# Designing a minibinder against a Planctomycetota lipoprotein domain

This site asks a binder to cover hydrophobic side chains that lie among charged ones, on a surface made mostly of β-strands. Burying the first kind is generally favorable, while burying the second is costly unless they find polar partners. The target is an ABC-type transport auxiliary lipoprotein component domain-containing protein from Planctomycetota, possibly a single domain of it.

Target sequence: MKLRWPKLYVYSTFIVFSIMFTGCGRTSYSKRTYILDAARQPEPGQAESHATIDVRRFTIDSAFADKGFVYRRGEHEYESDFYNQFLISPAVMISETTRHWLCRSGICERVLVPGSRLESTHTLEANITALYADVRDKSSPSAVMELRAFLIANNNNDESVILGERYQASCPLQSNTPEAFVEALDKCLAEILTSLEKDLKKELSPT

Starting design: GVRRFKNLSVEEMLEDYLFIYAIFERKYGPKGAWRRVKKSAKKLLEDDPEEYRLQMRLTRAEIRRQ

Predicted structure:
């Protein structure tokens, strides 16, 4: 009966392996992914200007650059979500949403994608400076988005910035869920893009 | 609703001028980028000459540090 210790060791190893495999496979691999879907109704009629706008890839402050949702829990305390994330990088996603929004707005004749070989009359550069859920007040969570945007007029070798603005939106969450955060972010983005569109329209209009 | 930042801090305004410099530096080099920073600050010069002088000094100093 001297094989009982080896059998007990084999069972112990098998039990430990099974526990580690079960624990390892459950919560760590159940990620949920989300997209922003702020959409503008198409503006009927002809373009309001002859501008061709090159919307460049937006930059984003490094604290918010990853796909994971960011929560603000204190003045200096931010936390990244391991389980809830954007499907693609937020800088790419917000850039593409902005491009589609401006395309549907009718403020200009054409909106270019990054890497287009077509000439543009204007370039839109932007930096995302805030993208988080503000949960410092647990009874009143909100989504926060902040964008600084610069419109460049492309006059041959005399390019200049003709608009520079910072836009911040804060939108309440309807519930304390990731879905409610994404919905509130969609509202933030739509509000920011509505304001940006108005400012761009003013700059692109002859008077 | 959305809030526009009308009362930028000294640091926020400096960040914006450094961002403008970075936009143009790759295409026009350091001199061309600096010219365009100054051009972008034309309204600030008209509205608040003291702040303009501060911002140009801070922006140039930060560019040299890099």
């Amino acid at each position: 009966m001297k094989l009982r210790w080896p059998k007990l060791y084999v069972y112990s190893t098998f039990i430990v392996f099974s526990i580690m495999f079960t624990g390892c496979g459950r919560t760590s691999y159940s990620k949920r992914t989300y997209i922003l879907d702020a959409a503008r109704q198409p503006e009927p009629g002809q373009a309001e200007s002859h501008a061709t706008i090159d919307v460049r890839r937006f930059t984003i402050d490094s604290a918010f650059a990853d796909k994971g949702f960011v929560y603000r829990r204190g003045e200096h305390e931010y936390e990244s979500d391991f389980y809830n994330q954007f499907l693609i990088s937020p800088a790419v996603m917000i850039s593409e949403t902005t491009r589609h929004w401006l395309c549907r707005s009718g403020i200009c004749e054409r909106v270019l994608v990054p890497g287009s070989r077509l000439e543009s009359t204007h370039t839109l550069e932007a930096n995302i400076t805030a993208l988080y859920a503000d949960v410092r007040d647990k009874s009143s969570p909100s989504a926060v988005m902040e964008l600084r945007a610069f419109l460049i007029a492309n006059n041959n070798n005399d390019e200049s910035v003709i608009l520079g603005e910072r836009y911040q939106a804060s939108c309440p969450l309807q519930s304390n869920t990731p879905e409610a955060f994404v919905e509130a972010l969609d509202k933030c983005l739509a509000e920011i893009l509505t304001s940006l569109e108005k400012d761009l329209k003013k700059e692109l209009s002859p008077t | 609703g959305v809030r526009r930042f009308k009362n930028l801090s000294v640091e926020e305004m400096l960040e914006d001028y450094l961002f403008i410099y970075a936009i143009f530096e790759r295409k026009y080099g350091p001199k061309g980028a600096w010219r365009r920073v100054k051009k972008s600050a034309k309204k600030l010069l008209e509205d608040d000459p003291e702040e303009y002088r501060l911002q140009m000094r801070l922006t140039r100093a930060e560019i040299r540090r890099q």

The 66-residue binder meets the target through an N-terminal strand, the following loop and its first two helices. Each variant makes one replacement in the working design, the best so far, and is compared with it. All structures here are modeled, so read every effect on binding as a prediction.

## 1. Glutamate 12 to leucine

Changing glutamate 12 to leucine, in the first helix, puts the variant far behind in the prediction. Glu12 rests against the target's Arg166 and hydrogen-bonds to it through its backbone. With leucine, no reliable bound arrangement emerges, perhaps because an acidic side chain suits the neighboring arginine better. Glu12 stays.

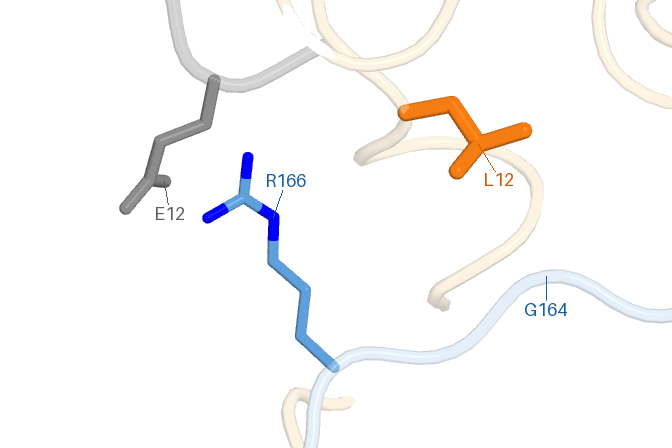
Glutamate 12 (gray) to leucine (orange) near target Gly164 and Arg166 (blue), with the variant laid onto the earlier pose. Only one of the repeated predictions is pictured each time, with dashes for its possible hydrogen bonds; some don't hold up in repeat predictions, and the text doesn't count them.

## 2. Glutamate 12 to tryptophan

Predicted affinity is lower on changing glutamate 12 to tryptophan. The new residue contacts target Gly164 and bonds to its backbone, but leaves Arg166. Binder Glu15 also loses its links to Arg148 and Arg166, suggesting that the bulky, neutral ring disturbs the charged cluster. The starting design stands.

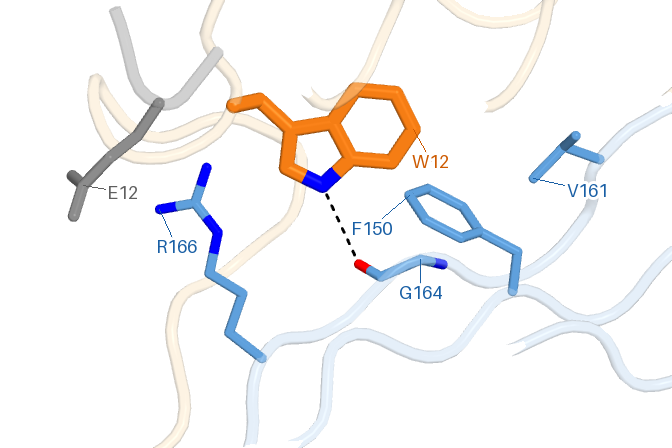
Glutamate 12 to tryptophan near target Phe150, Val161, Gly164 and Arg166, with the old binder laid onto the new pose.

## 3. Isoleucine 23 to arginine

Switching isoleucine 23 to arginine is predicted to be tolerated, with no clear gain. Farther along the first helix, Ile23 lies against target Glu125 and Ile152. Arginine gives up Ile152 but forms salt bridges with Glu125 and Glu159, while binder Phe19 loses contact with Asn127 and Arg148. These effects may cancel, and isoleucine remains.

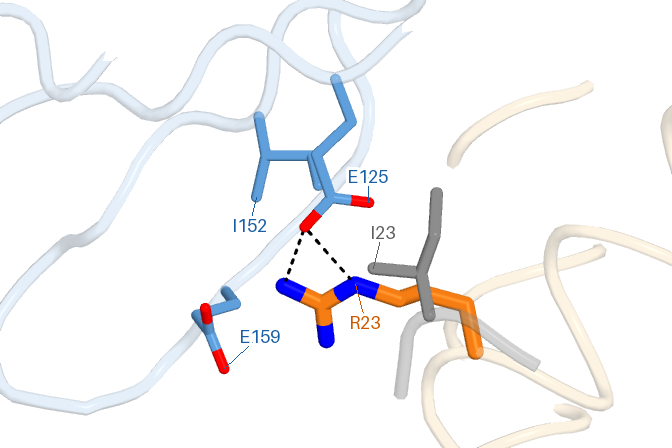
Isoleucine 23 to arginine beside target Glu125, Ile152 and Glu159.

## 4. Glutamate 15 to aspartate

The replacement of glutamate 15 to aspartate is predicted to improve binding. This first-helix residue keeps its backbone hydrogen bond to target Arg148 but loses its salt bridge with Arg166. The shorter acid may fit more comfortably, although the contacts do not explain the gain. Asp15 enters the working design.

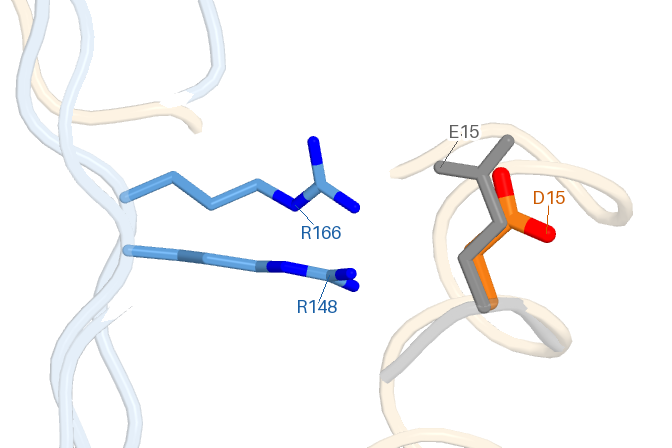
Glutamate 15 to aspartate beside target Arg148 and Arg166.

## 5. Phenylalanine 24 to glutamate

Changing phenylalanine 24 to glutamate is predicted to be severely damaging. From the first helix, the ring covers target Ile152, Glu159, Ser160 and Val161, whereas the variant yields no dependable pose. A carboxylate is probably ill suited to these hydrophobic side chains and the nearby acid. Phe24 is retained.

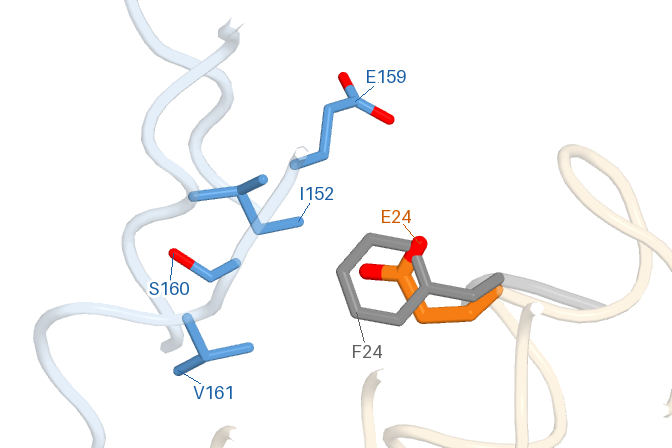
Phenylalanine 24 to glutamate near target Ile152, Glu159, Ser160 and Val161, with the variant laid onto the earlier pose.

## 6. Glycine 1 to methionine

With glycine 1 to methionine, the variant comes out ahead in the prediction. Glycine only grazes target Gln168, Ala169 and Glu191, while Met1 makes a backbone hydrogen bond to Glu191. A less flexible residue may steady the strand's tip. Other contacts shift too: binder Ser40 meets Val161, and Ile23 leaves Ile152. Met1 is carried forward.

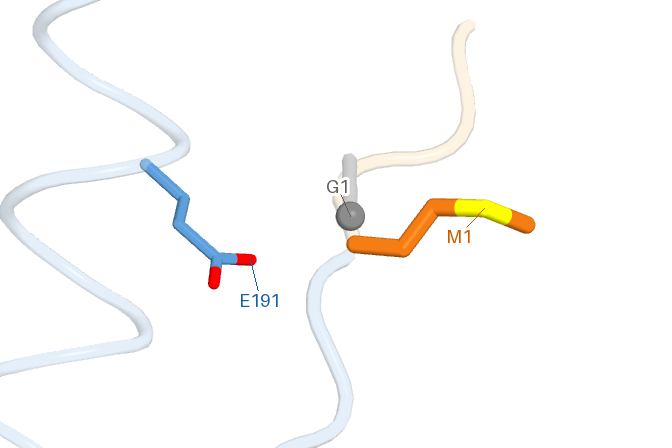
Glycine 1 to methionine beside target Glu191.

## 7. Isoleucine 23 to threonine

Predicted affinity is much lower after changing isoleucine 23 to threonine. Isoleucine presses against target Glu125, but the smaller, polar threonine scarcely reaches it or Ile152. Poorer coverage may contribute, and new polar links from binder Tyr28 and Arg36 to the region of Asp158 and Glu159 evidently do not compensate. Ile23 stays.

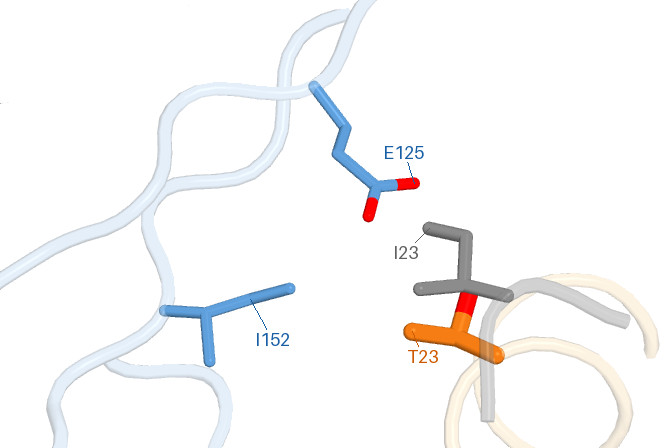
Isoleucine 23 to threonine near target Glu125 and Ile152.

## 8. Methionine 13 to glutamine

Taking methionine 13 to glutamine leaves predicted affinity essentially unchanged. Neither residue makes lasting contact with the target from this first-helix position, which plausibly explains why added polarity matters little. The working design keeps methionine.

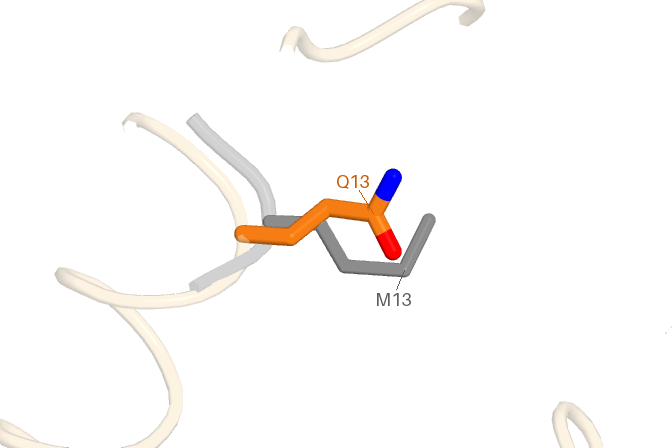
Methionine 13 to glutamine, with no target residue close enough to draw.

## 9. Aspartate 16 to glutamine

Changing aspartate 16 to glutamine is predicted to impair binding greatly. Asp16, in the first helix, forms salt bridges with target Arg148 and Arg166 and touches Phe150. Neutral glutamine preserves only the Phe150 contact, and binder Glu12 loses its backbone bond to Arg166. The negative charge appears to hold this cluster together, and Asp16 remains.

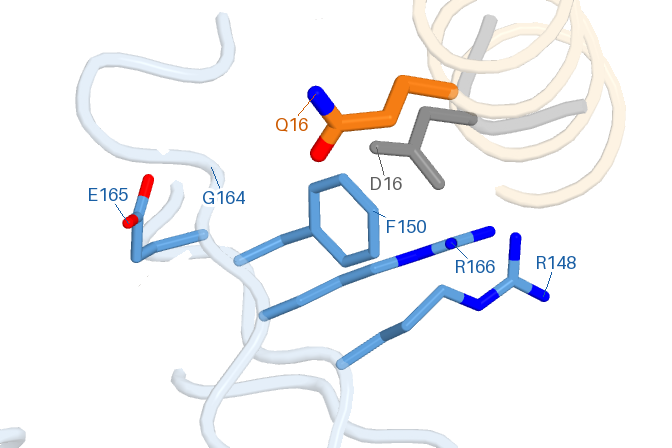
Aspartate 16 to glutamine among target Arg148, Phe150 and Arg166.

## 10. Valine 2 to alanine

A change from valine 2 to alanine is predicted to be tolerated, leaving the designs about level. Both strand residues sit against target Glu191 and Ile192, and binder Phe5 gains contact with Tyr167. A methyl group seems sufficient here, but valine is kept.

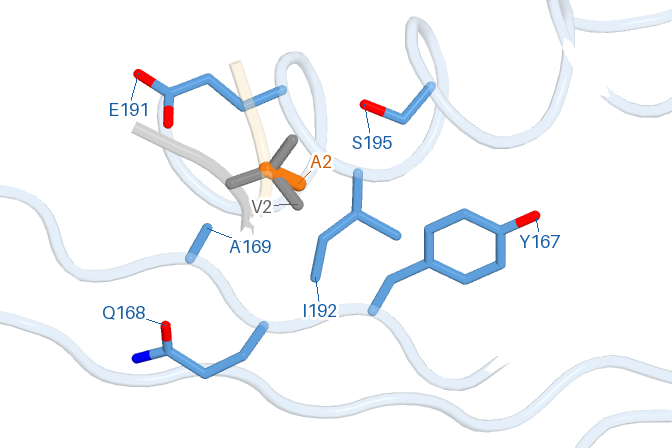
Valine 2 to alanine near target Tyr167, Glu191 and Ile192.

## 11. Phenylalanine 19 to isoleucine

The variant taking phenylalanine 19 to isoleucine comes out far behind in the prediction. The ring extends from the first helix across target Asn127, Arg148 and Phe150. Isoleucine no longer reaches Asn127, and binder Asp15 loses its backbone bond to Arg148. A broad aromatic face probably covers this surface better than a branched chain. Phe19 is retained.

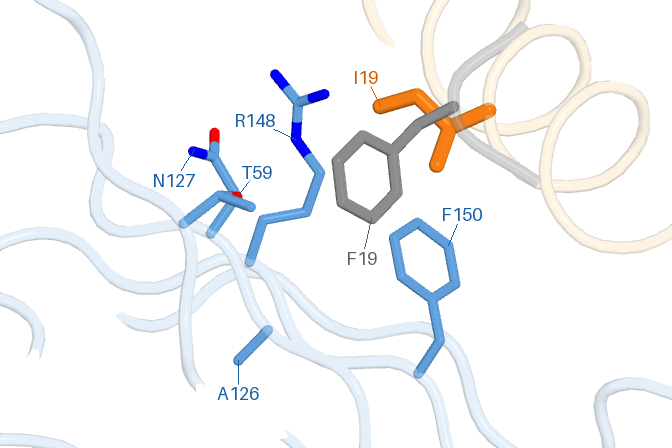
Phenylalanine 19 to isoleucine beside target Asn127, Arg148 and Phe150.

## 12. Isoleucine 23 to methionine

Changing isoleucine 23 to methionine is predicted to impair binding. Methionine keeps the contact with target Glu125 and adds Phe150 and Ile152, so lost coverage cannot be the explanation. It may pay for its flexibility without the salt bridges that arginine gains in return. The working design keeps Ile23.

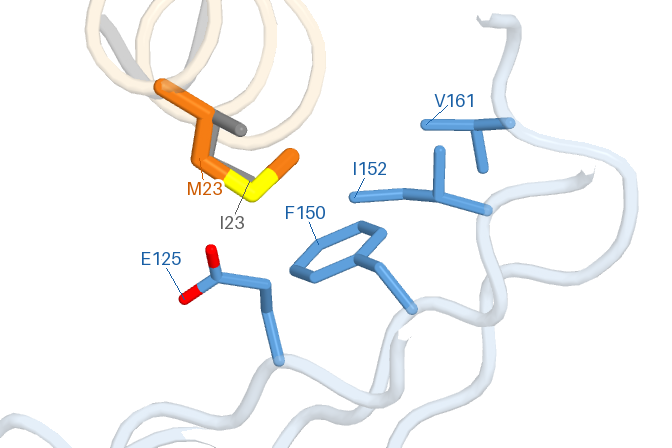
Isoleucine 23 to methionine among target Glu125, Phe150, Ile152 and Val161.

## 13. Arginine 3 to tyrosine

For arginine 3 to tyrosine, predicted affinity is lower. Arg3 pairs its backbone with that of target Gln168, whereas Tyr3 has no persistent target contact. Tyrosine has the same backbone groups, so its side chain presumably affects how the binder's strand lines up. Arg3 stays.

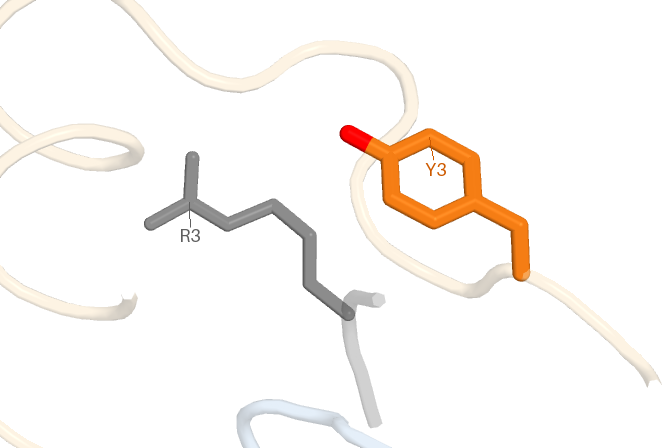
Arginine 3 to tyrosine, with the old binder laid onto the new pose and no target residue close enough to draw.

## 14. Glutamine 55 to leucine

The replacement of glutamine 55 to leucine is predicted to be advantageous. Neither residue steadily touches the target from this position in the third helix. Elsewhere, binder Leu8 gains contact with Arg166, and Leu44 with Val161 and Leu163. Leucine may improve the binder's internal packing and thereby position those residues. Leu55 joins the working design.

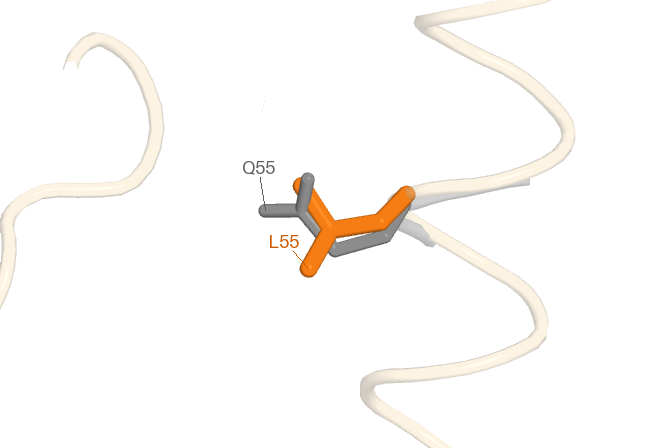
Glutamine 55 to leucine, with no target residue near enough to show.

## 15. Aspartate 15 to tyrosine

With aspartate 15 to tyrosine, the variant comes out behind in the prediction. In the working design, Asp15 now has a salt bridge with target Arg148. Tyrosine loses it, though it keeps the backbone bond, leans on Arg148 and hydrogen-bonds to Asp61. Together with the glutamate result, this suggests a preference for a compact acid. Asp15 remains.

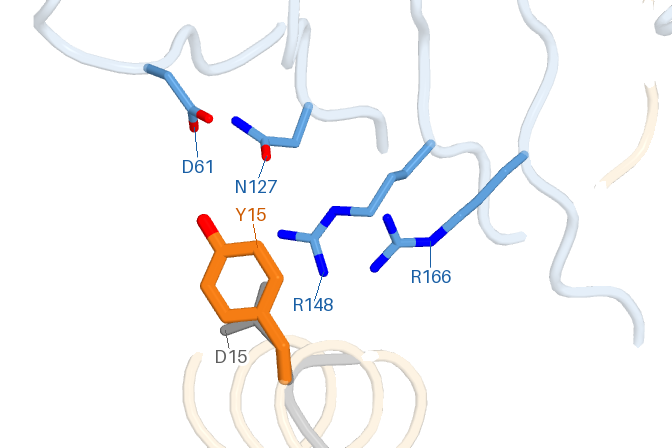
Aspartate 15 to tyrosine near target Asp61, Arg148 and Arg166.

## 16. Arginine 4 to isoleucine

Changing arginine 4 to isoleucine is predicted to be very damaging. This loop residue only brushes target Glu165, Arg166 and Asp199 in the working design. Isoleucine instead meets Val161 and Leu163 as the binder shifts, and binder Lys39 and Ser40 lose their bonds to the target backbone. A positive charge near the acids may help orient the binder. Arg4 is kept.

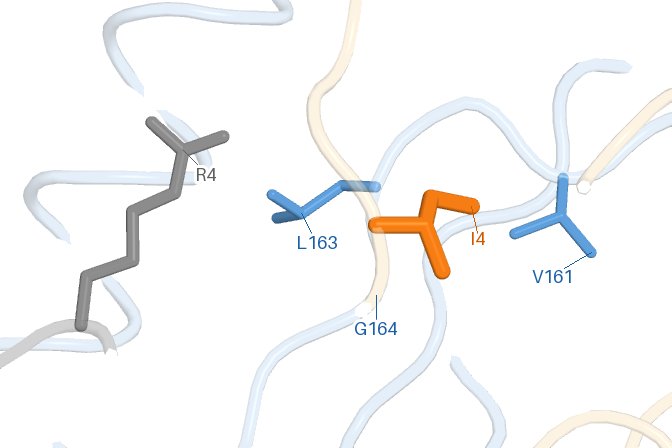
Arginine 4 to isoleucine near target Val161, Leu163 and Gly164, with the old binder laid onto the new pose.

## 17. Lysine 43 to arginine

Predicted affinity stays about the same on changing lysine 43 to arginine. From the second helix, lysine skims target Val161, Ile162 and Glu203. Arginine settles against Ile162 and forms a salt bridge with Glu203, but the pair may gain little over interacting with water. Lysine stays.

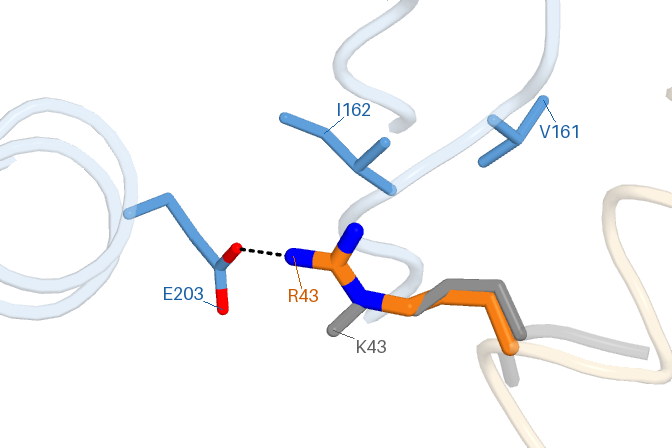
Lysine 43 to arginine beside target Val161, Ile162 and Glu203.

## 18. Tyrosine 17 to phenylalanine

Changing tyrosine 17 to phenylalanine is predicted to improve binding. Neither ring makes sustained target contact from this first-helix position. However, binder Met1 and Arg3 gain backbone pairing with target Gln168 and Arg166, respectively, even as Arg3 nears the like charge of Arg166 and Asp15 loses its salt bridge. Removing the hydroxyl may alter the binder's packing and help seat the strand. Phe17 is adopted.

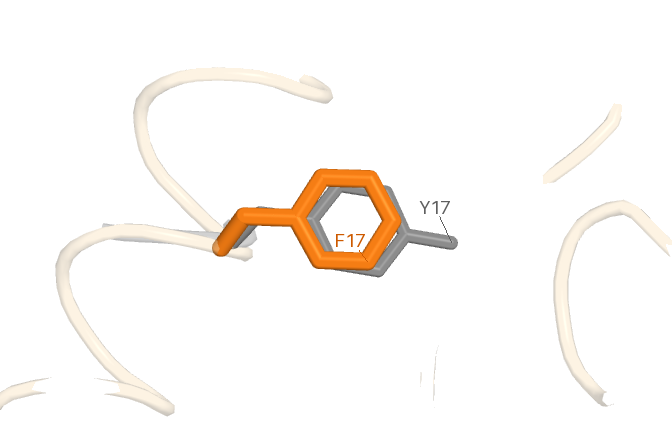
Tyrosine 17 to phenylalanine, with no target residue close enough to draw.

## The resulting design

The best design overall combines Met1, Asp15, Phe17 and Leu55. It comes out far ahead of the start in the prediction, and its interface is modeled with confidence.

Final design: MVRRFKNLSVEEMLDDFLFIYAIFERKYGPKGAWRRVKKSAKKLLEDDPEEYRLLMRLTRAEIRRQ

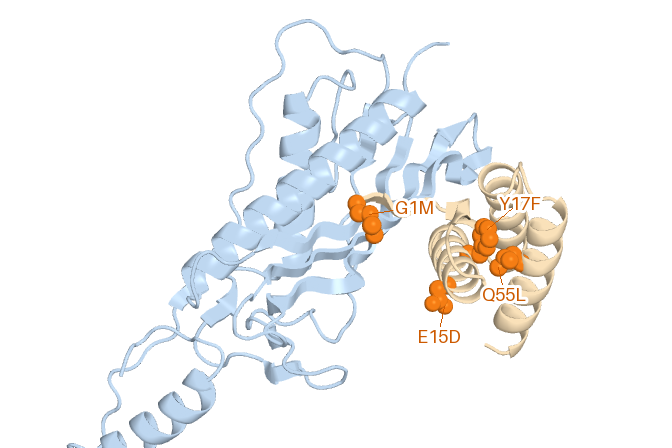
The final complex, with the target pale blue, the binder pale orange and side chains that differ from the start as orange spheres.

## What this target wants from a binder

The predictions favor acids facing target Arg148 and Arg166: glutamate at binder position 12 and aspartate at 15 and 16. They also favor phenylalanine at 19, over Asn127, Arg148 and Phe150, and at 24, over Ile152 and Val161. Between these rings, position 23 does best with isoleucine or arginine.

At the N-terminus, the models favor methionine at 1 and arginine at 3, which pair through their backbones with target Gln168 and Arg166. Arginine is also preferred at 4, where it ends up bridging to Glu165 and Asp199. Off the interface, the more hydrophobic Phe17 and Leu55 are favored, probably through the binder's own fold. Positions 2, 13 and 43 tolerate the replacements tried.

The predictions argue against removing the acids, shrinking or charging the contact rings, placing threonine or methionine at 23, and putting tyrosine at 3 or isoleucine at 4. Extra contacts alone are a poor guide, since several variants gain them with no rise in predicted affinity.